A binder for this site on a CdiI immunity protein domain-containing protein from Pseudomonadota has to satisfy two kinds of chemistry at once. The target's helices present phenylalanines and aliphatic side chains that invite burial, but among them lie amides, charges and loop backbone that need new partners if they lose their water.

The target sequence is: MQKHTLDKQVNAYLELNQFYSILDPSNFVNGIFSSALAEWDGDYEMQLHTVKKQFNAALEFFQYENSCIPKEVLDGIRTRAFAEWPDDYDMQLHTLNKQVAAWLSLNS

The starting design, a minibinder of 67 residues, is: QNSLLEQVRRIIENNRGRFDPESVVSLIRYLVFQFRQDNDDDDDEDEEIYEEALQLAEEYKEEVLSQ

Here is the predicted structure of the unmutated complex.
């Protein structure tokens, strides 16, 4: 039991380091890693999970398209969500999804 | 044409005036990394598309920094 848990933490630590090494330093990368390390001090599995979740949320947020919403409206939602949740892309994506759903409900 | 290049152009467009250019490059590097992990076919045509995606990101960065 303890060896299995240790192996998972070591594997997560190594994967986290590999992940960081393939990305260039930037405010985006360093912001996500700093937040994950601070939130989950000493828990590399949770750090890795959080980092992956934030990167994936950022990808989805900035790729989001919806032909049922005017582009100007969607750009406004994106701008507000980006500004409301600095460095928290999971919350940016959550906010975008909620605002899109609300707009569609009111305008369909 | 290619799903990767379409996504890269979308990310760049949706980031104009938002992320700093280095952060846009980092986001696109992550996207390319995911495409490589999802493909088990390692041929030269795939590598050319990955290199083009990264070049688009670098061209955007140079465009913004030159202004």
């Amino acid at each position: 039991m303890q060896k299995h848990t240790l192996d998972k933490q070591v594997n997560a630590y190594l994967e986290l380091n590999q992940f960081y090494s393939i990305l260039d330093p930037s405010n985006f990368v360093n912001g996500i890693f700093s937040s994950a390390l601070a939130e989950w001090d000493g828990d590399y599995e949770m750090q890795l999970h959080t980092v992956k979740k934030q990167f994936n949320a950022a990808l989805e947020f900035f790729q989001y398209e919806n032909s049922c919403i005017p582009k100007e409206v969607l750009d406004g939602i994106r701008t507000r969500a980006f500004a409301e949740w600095p460095d928290d892309y999971d919350m940016q994506l959550h906010t975008l999804n909620k605002q899109v759903a609300a707009w569609l409900s009111l305008n369909s | 044409q290619n799903s990767l290049l379409e996504q890269v152009r979308r990310i760049i467009e949706n980031n104009r005036g938002r992320f700093d250019p280095e952060s846009v490059v980092s986001l696109i590097r992550y996207l390319v990394f995911q495409f490589r992990q999802d493909n088990d076919d390692d041929d030269d045509e795939d590598e050319e598309i990955y290199e083009e995606a990264l070049q688009l990101a670098e061209e955007y960065k140079e465009e913004v920094l030159s202004q």

Every structure and every statement about binding here comes from computational prediction, with nothing measured. At the start, the binder's first helix lies against target F62, Q63 and E65, the following loop reaches target F82 and Y89, and the second helix covers target F28, L59 and their neighbors. Each step makes one replacement in the parent, the best design up to that point, and is judged against it.

The first step, S26A, is predicted to bind worse. In the binder's second helix, this serine hydrogen-bonds to the backbone of target D24 and to the target's own S26. Alanine gives up those bonds and packs on target F28. Farther off, binder R10 gains a salt bridge, but binder N14 loses its hold on target R78, so the cost may not be purely local. The replacement is dropped.

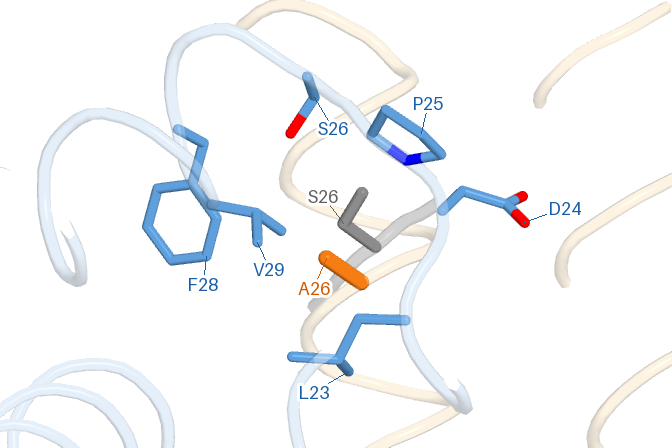
S26A beside target D24, S26 and F28, with the old side chain in gray, the new one in orange and target residues in blue. Dashes in these pictures mark polar contacts in a single prediction; a bond that most other predictions lack is treated as absent in the text.

S23D also gives a design predicted to bind worse. Binder S23, in the same helix, packs on target F28 and hydrogen-bonds to its backbone. Aspartate keeps this and adds a bond to target S26, while binder N14 and R18 lose contacts elsewhere. Partly burying a carboxylate beside an aromatic ring may cost more than the new bond returns, and serine stays.

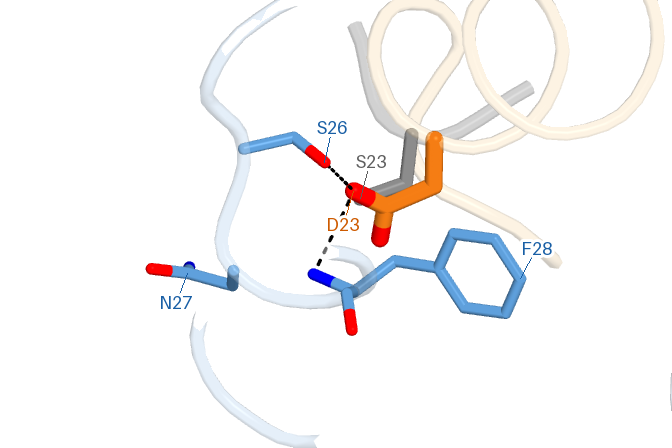
S23D with target S26, N27 and F28.

With L31V, predicted binding is worse. Binder L31 rests on target L59 from the second helix, and the shorter valine hardly reaches it. Binder L27 also loses its packing on target A58 and L59, which suggests that leucine helps seat this stretch of helix. It is retained.

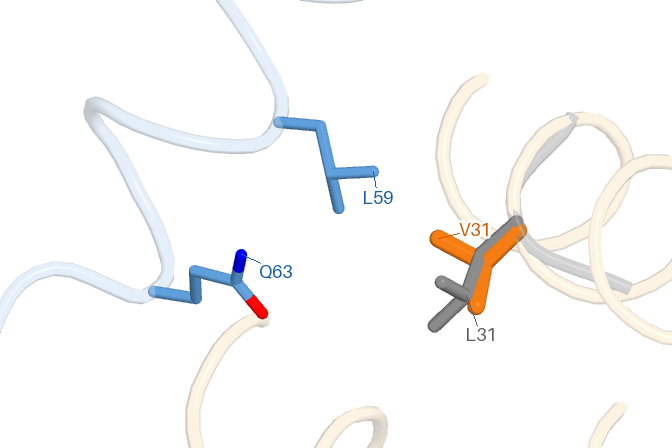
L31V with target L59 and Q63.

E13D leaves predicted binding about the same. The glutamate, in the binder's first helix, only grazes target K71, and the shorter aspartate finds no lasting partner. There is little to lose here by shortening the acid, and the parent stands.

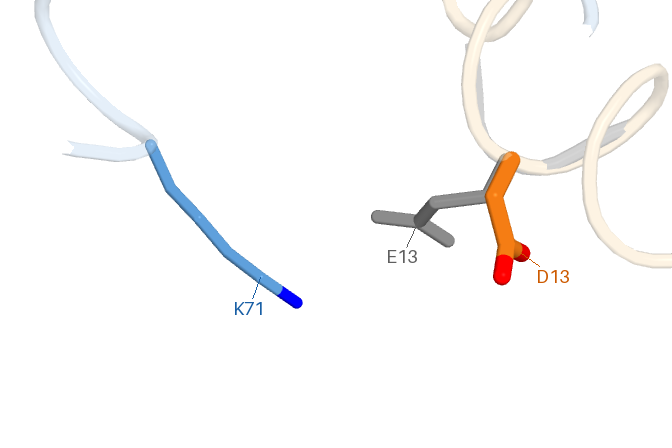
E13D and target K71.

The isomeric replacement L27I is predicted to bind worse. Binder L27 sits in the second helix among target F28, A58, L59 and F62, and isoleucine touches the same residues. The first helix rearranges its bonds, though: binder N15 gains one to the backbone of target F62, while N14 loses its bonds to that backbone and to target R78. Branching nearer the main chain perhaps shifts how the binder sits, so leucine remains.

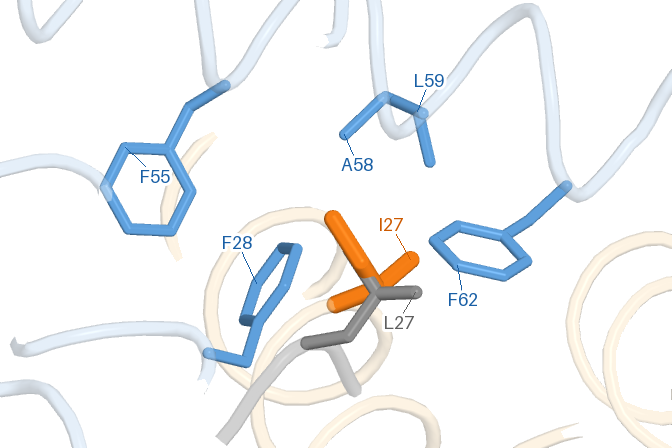
L27I among target F28, F55, A58, L59 and F62.

For N14K, the model predicts much worse binding. From the first helix, binder N14 hydrogen-bonds to the backbone of target F62 and to target R78. Lysine trades these bonds for a salt bridge with target E65 and brings its positive charge close to R78. Binder R18 also loses its contacts with target D75, T79 and F82. The new ion pair seems poor compensation, and it is not kept.

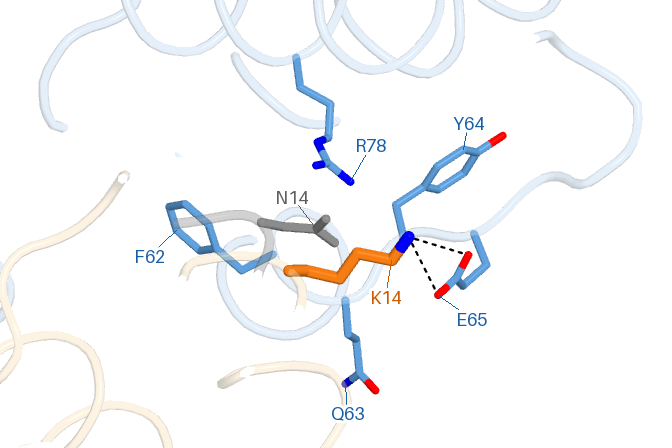
N14K with target F62, Q63, Y64, E65 and R78.

L31P is likewise predicted to bind far worse. Proline still packs on target L59, as the binder's leucine does, but it has no backbone NH for a helical hydrogen bond. Distortion of the second helix is the likely problem, consistent with binder N14, R18 and F19 all losing contacts at a distance. The parent is unchanged.

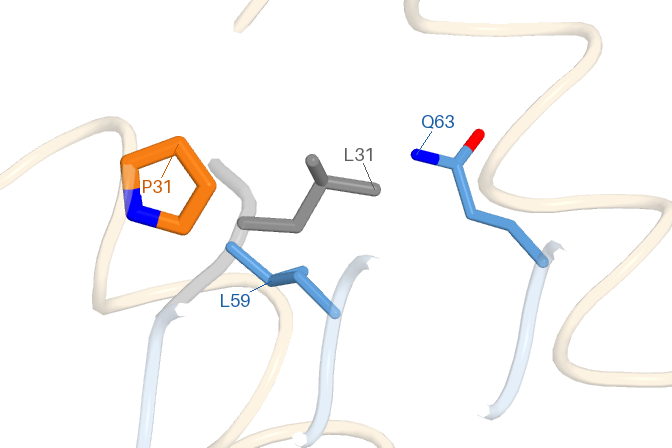
L31P with target L59 and Q63.

Y30L makes no appreciable difference to predicted binding. The tyrosine, in the binder's second helix, lies against target F19, F55, N56 and L59 and hydrogen-bonds to N56. Leucine keeps F55 and L59 and picks up target L23. Hydrophobic coverage apparently matters more than the ring or its hydrogen bond, but with no gain, tyrosine stays.

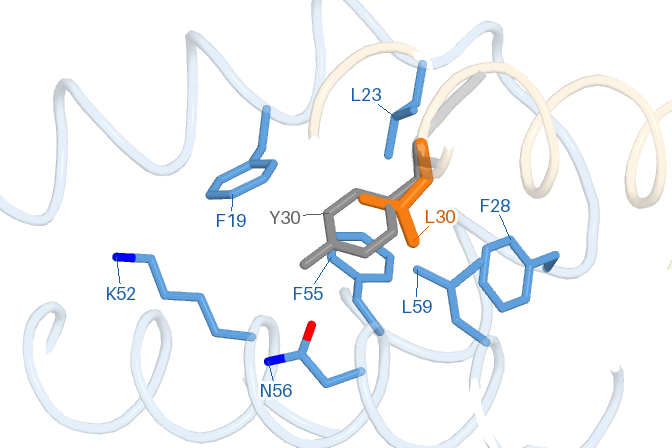
Y30L among target F19, L23, F28, F55, N56 and L59.

The charge reversal E13K is predicted to bind better. Where the binder's glutamate merely brushes target K71, lysine forms a salt bridge with target E65. Since aspartate changes little at this position, the benefit plausibly comes from offering that acid a positive partner. Unlike lysine at binder position 14, it does so without giving up an existing hydrogen bond. This design becomes the parent.

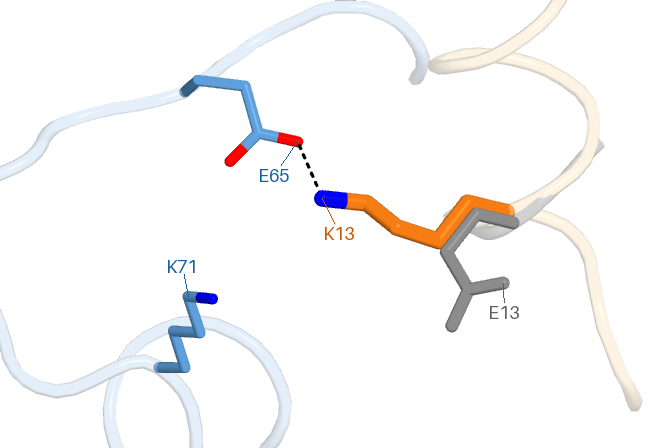
E13K with target E65 and K71.

On that background, N15A is predicted to bind better. Asparagine and alanine both pack on target F62 from the binder's first helix, so the contacts alone do not explain the gain. Alanine favors helix formation and spares an amide from lying against a phenyl ring, and either could help. The new parent carries both K13 and A15.

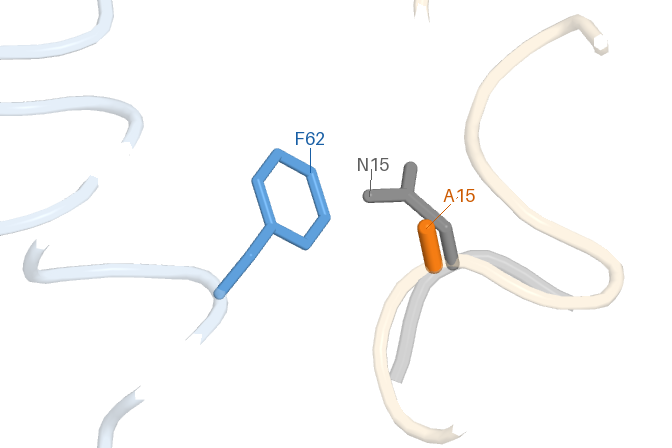
N15A against target F62.

Predicted binding is essentially unchanged by E22D. In the binder's second helix, both acids make only glancing contact with target S26, so their length seems to matter little. Glutamate is retained.

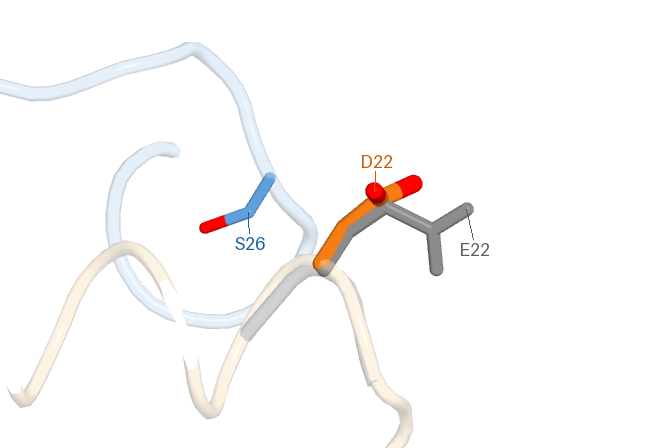
E22D near target S26.

R29K is predicted to bind about as well as the parent. Binder R29, in the second helix, packs on target L23 and D24 and forms a salt bridge with the aspartate. Lysine loses the leucine contact but preserves the ion pair, so the guanidinium group appears dispensable. The parent keeps its arginine.

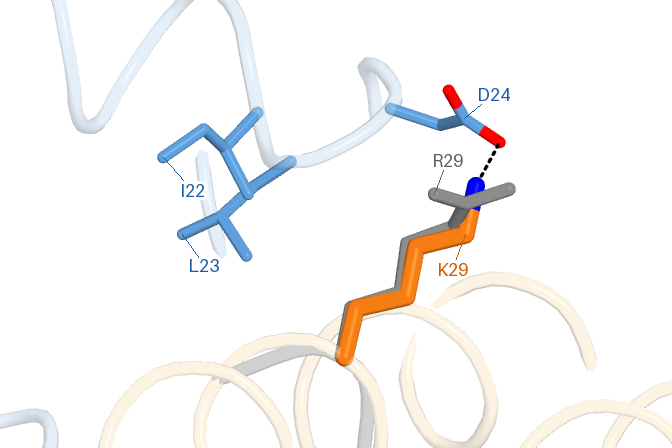
R29K with target I22, L23 and D24.

With F33Y, the prediction again stays level. Farther along the binder's second helix, either ring packs on target F19 and I22. The added hydroxyl finds no hydrogen-bond partner on the target and seems simply to be tolerated, and phenylalanine stays.

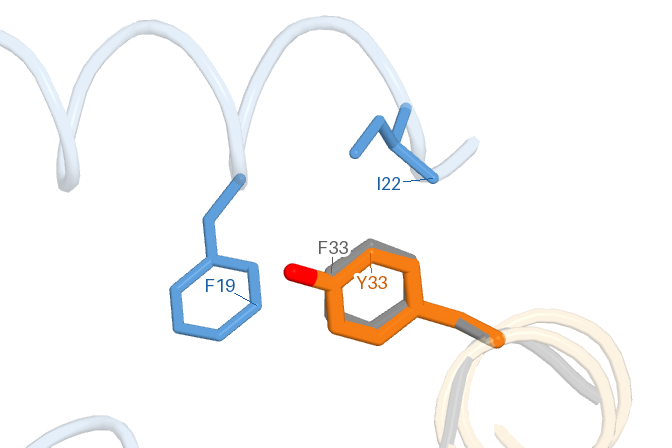
F33Y against target F19 and I22.

N14D is predicted to bind much worse. In the current parent, binder N14 hydrogen-bonds to the backbone of target F62 and Y64, and also to target E65. Aspartate has nearly the same shape but cannot donate hydrogen bonds from its side chain. It gains a salt bridge with target R78, yet sits close to the like charge of E65, which now pairs with binder R10 instead of K13. Taken with N14K, this suggests that a neutral amide suits a spot flanked by opposite charges, where it can also reach the backbone. Asparagine remains.

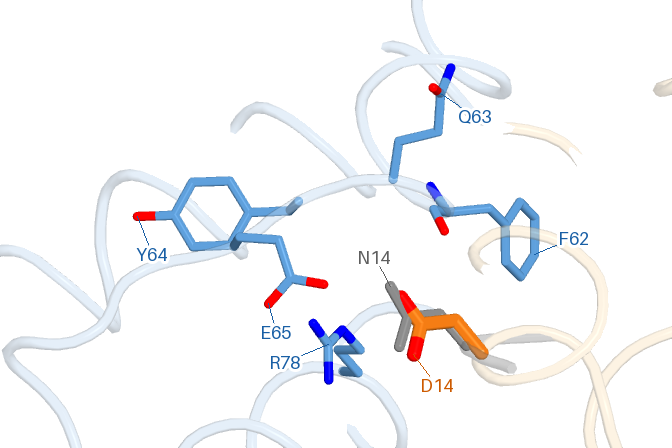
N14D with target F62, Q63, Y64, E65 and R78.

L5S has no clear effect on predicted binding. Neither side chain makes sustained contact with the target from this early position in the binder's first helix, which probably explains the indifference. The replacement is not carried forward.

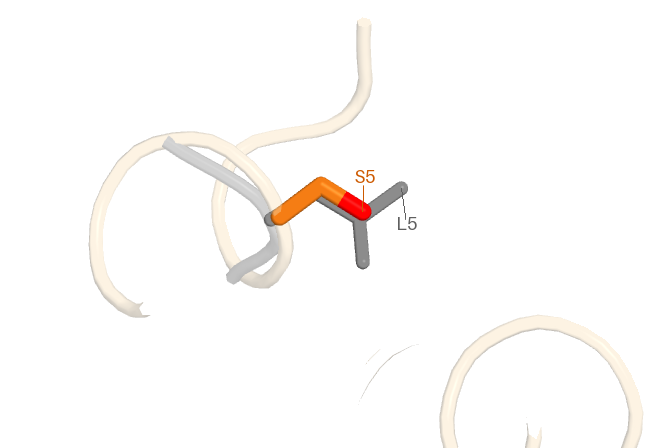
L5S, with no target residue close enough to be drawn.

S26A, now made in the parent carrying K13 and A15, is predicted to bind about the same. The binder again loses its hydrogen bonds to the target's D24 backbone and S26, and alanine only skims the surrounding residues. Because the same replacement is unfavorable in the starting design, the value of these bonds seems to depend on the rest of the interface. Serine is kept.

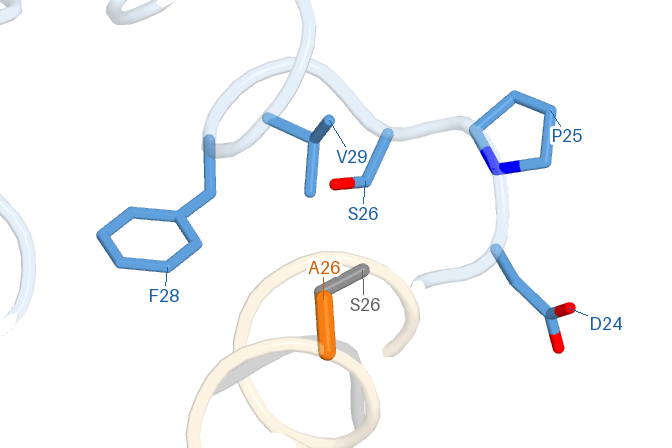
S26A with target D24, P25, S26, F28 and V29.

R29N leaves predicted binding much as it is. The binder's arginine packs on target L23 and D24, whereas asparagine scarcely reaches either and forms no salt bridge. Read alongside R29K, this implies that even the charge is optional, perhaps because water competes well for this ion pair. The parent stands.

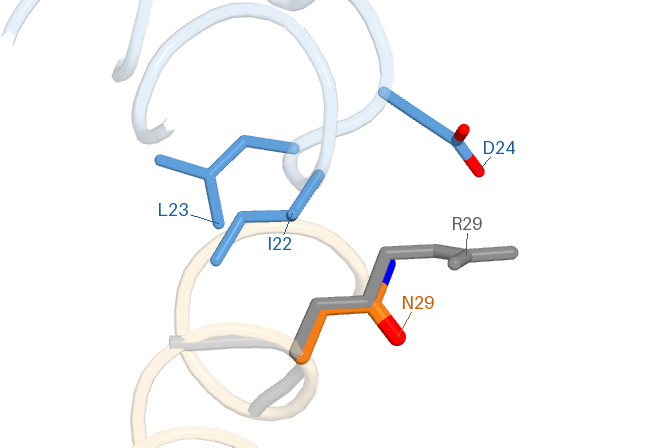
R29N with target I22, L23 and D24.

The best design overall carries E13K and N15A and is predicted to bind better than the start, with a confidently modelled interface. Its sequence is: QNSLLEQVRRIIKNARGRFDPESVVSLIRYLVFQFRQDNDDDDDEDEEIYEEALQLAEEYKEEVLSQ

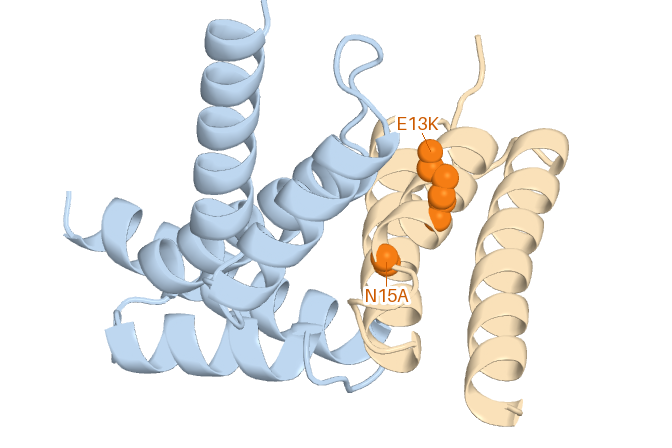
The final complex, with the target in pale blue, the binder in pale orange and the side chains that differ from the start as orange spheres.

The predictions favor a binder that covers target F28, A58, L59 and F62 with well-fitted hydrophobic side chains. Leucine is preferred at binder positions 27 and 31, and alanine over asparagine at 15. Binder position 30 accepts tyrosine or leucine, and 33 takes phenylalanine or tyrosine. Binder I11, R18 and F19 also carry the modelled interface, around target F62 and F82, although no step tests them.

Among the polar contacts, the predictions favor asparagine at binder position 14, bonded to the target backbone, with lysine beside it at 13 to meet target E65. Serine is preferred to aspartate at binder position 23 and is the safer choice at 26, while positions 5, 22 and 29 tolerate the replacements tried. The things to avoid are a charge of either sign at binder position 14, an acid against target F28, beta-branched substitutes for the interface leucines, and proline within the second helix. A new salt bridge looks most useful here when it leaves the existing hydrogen bonds in place.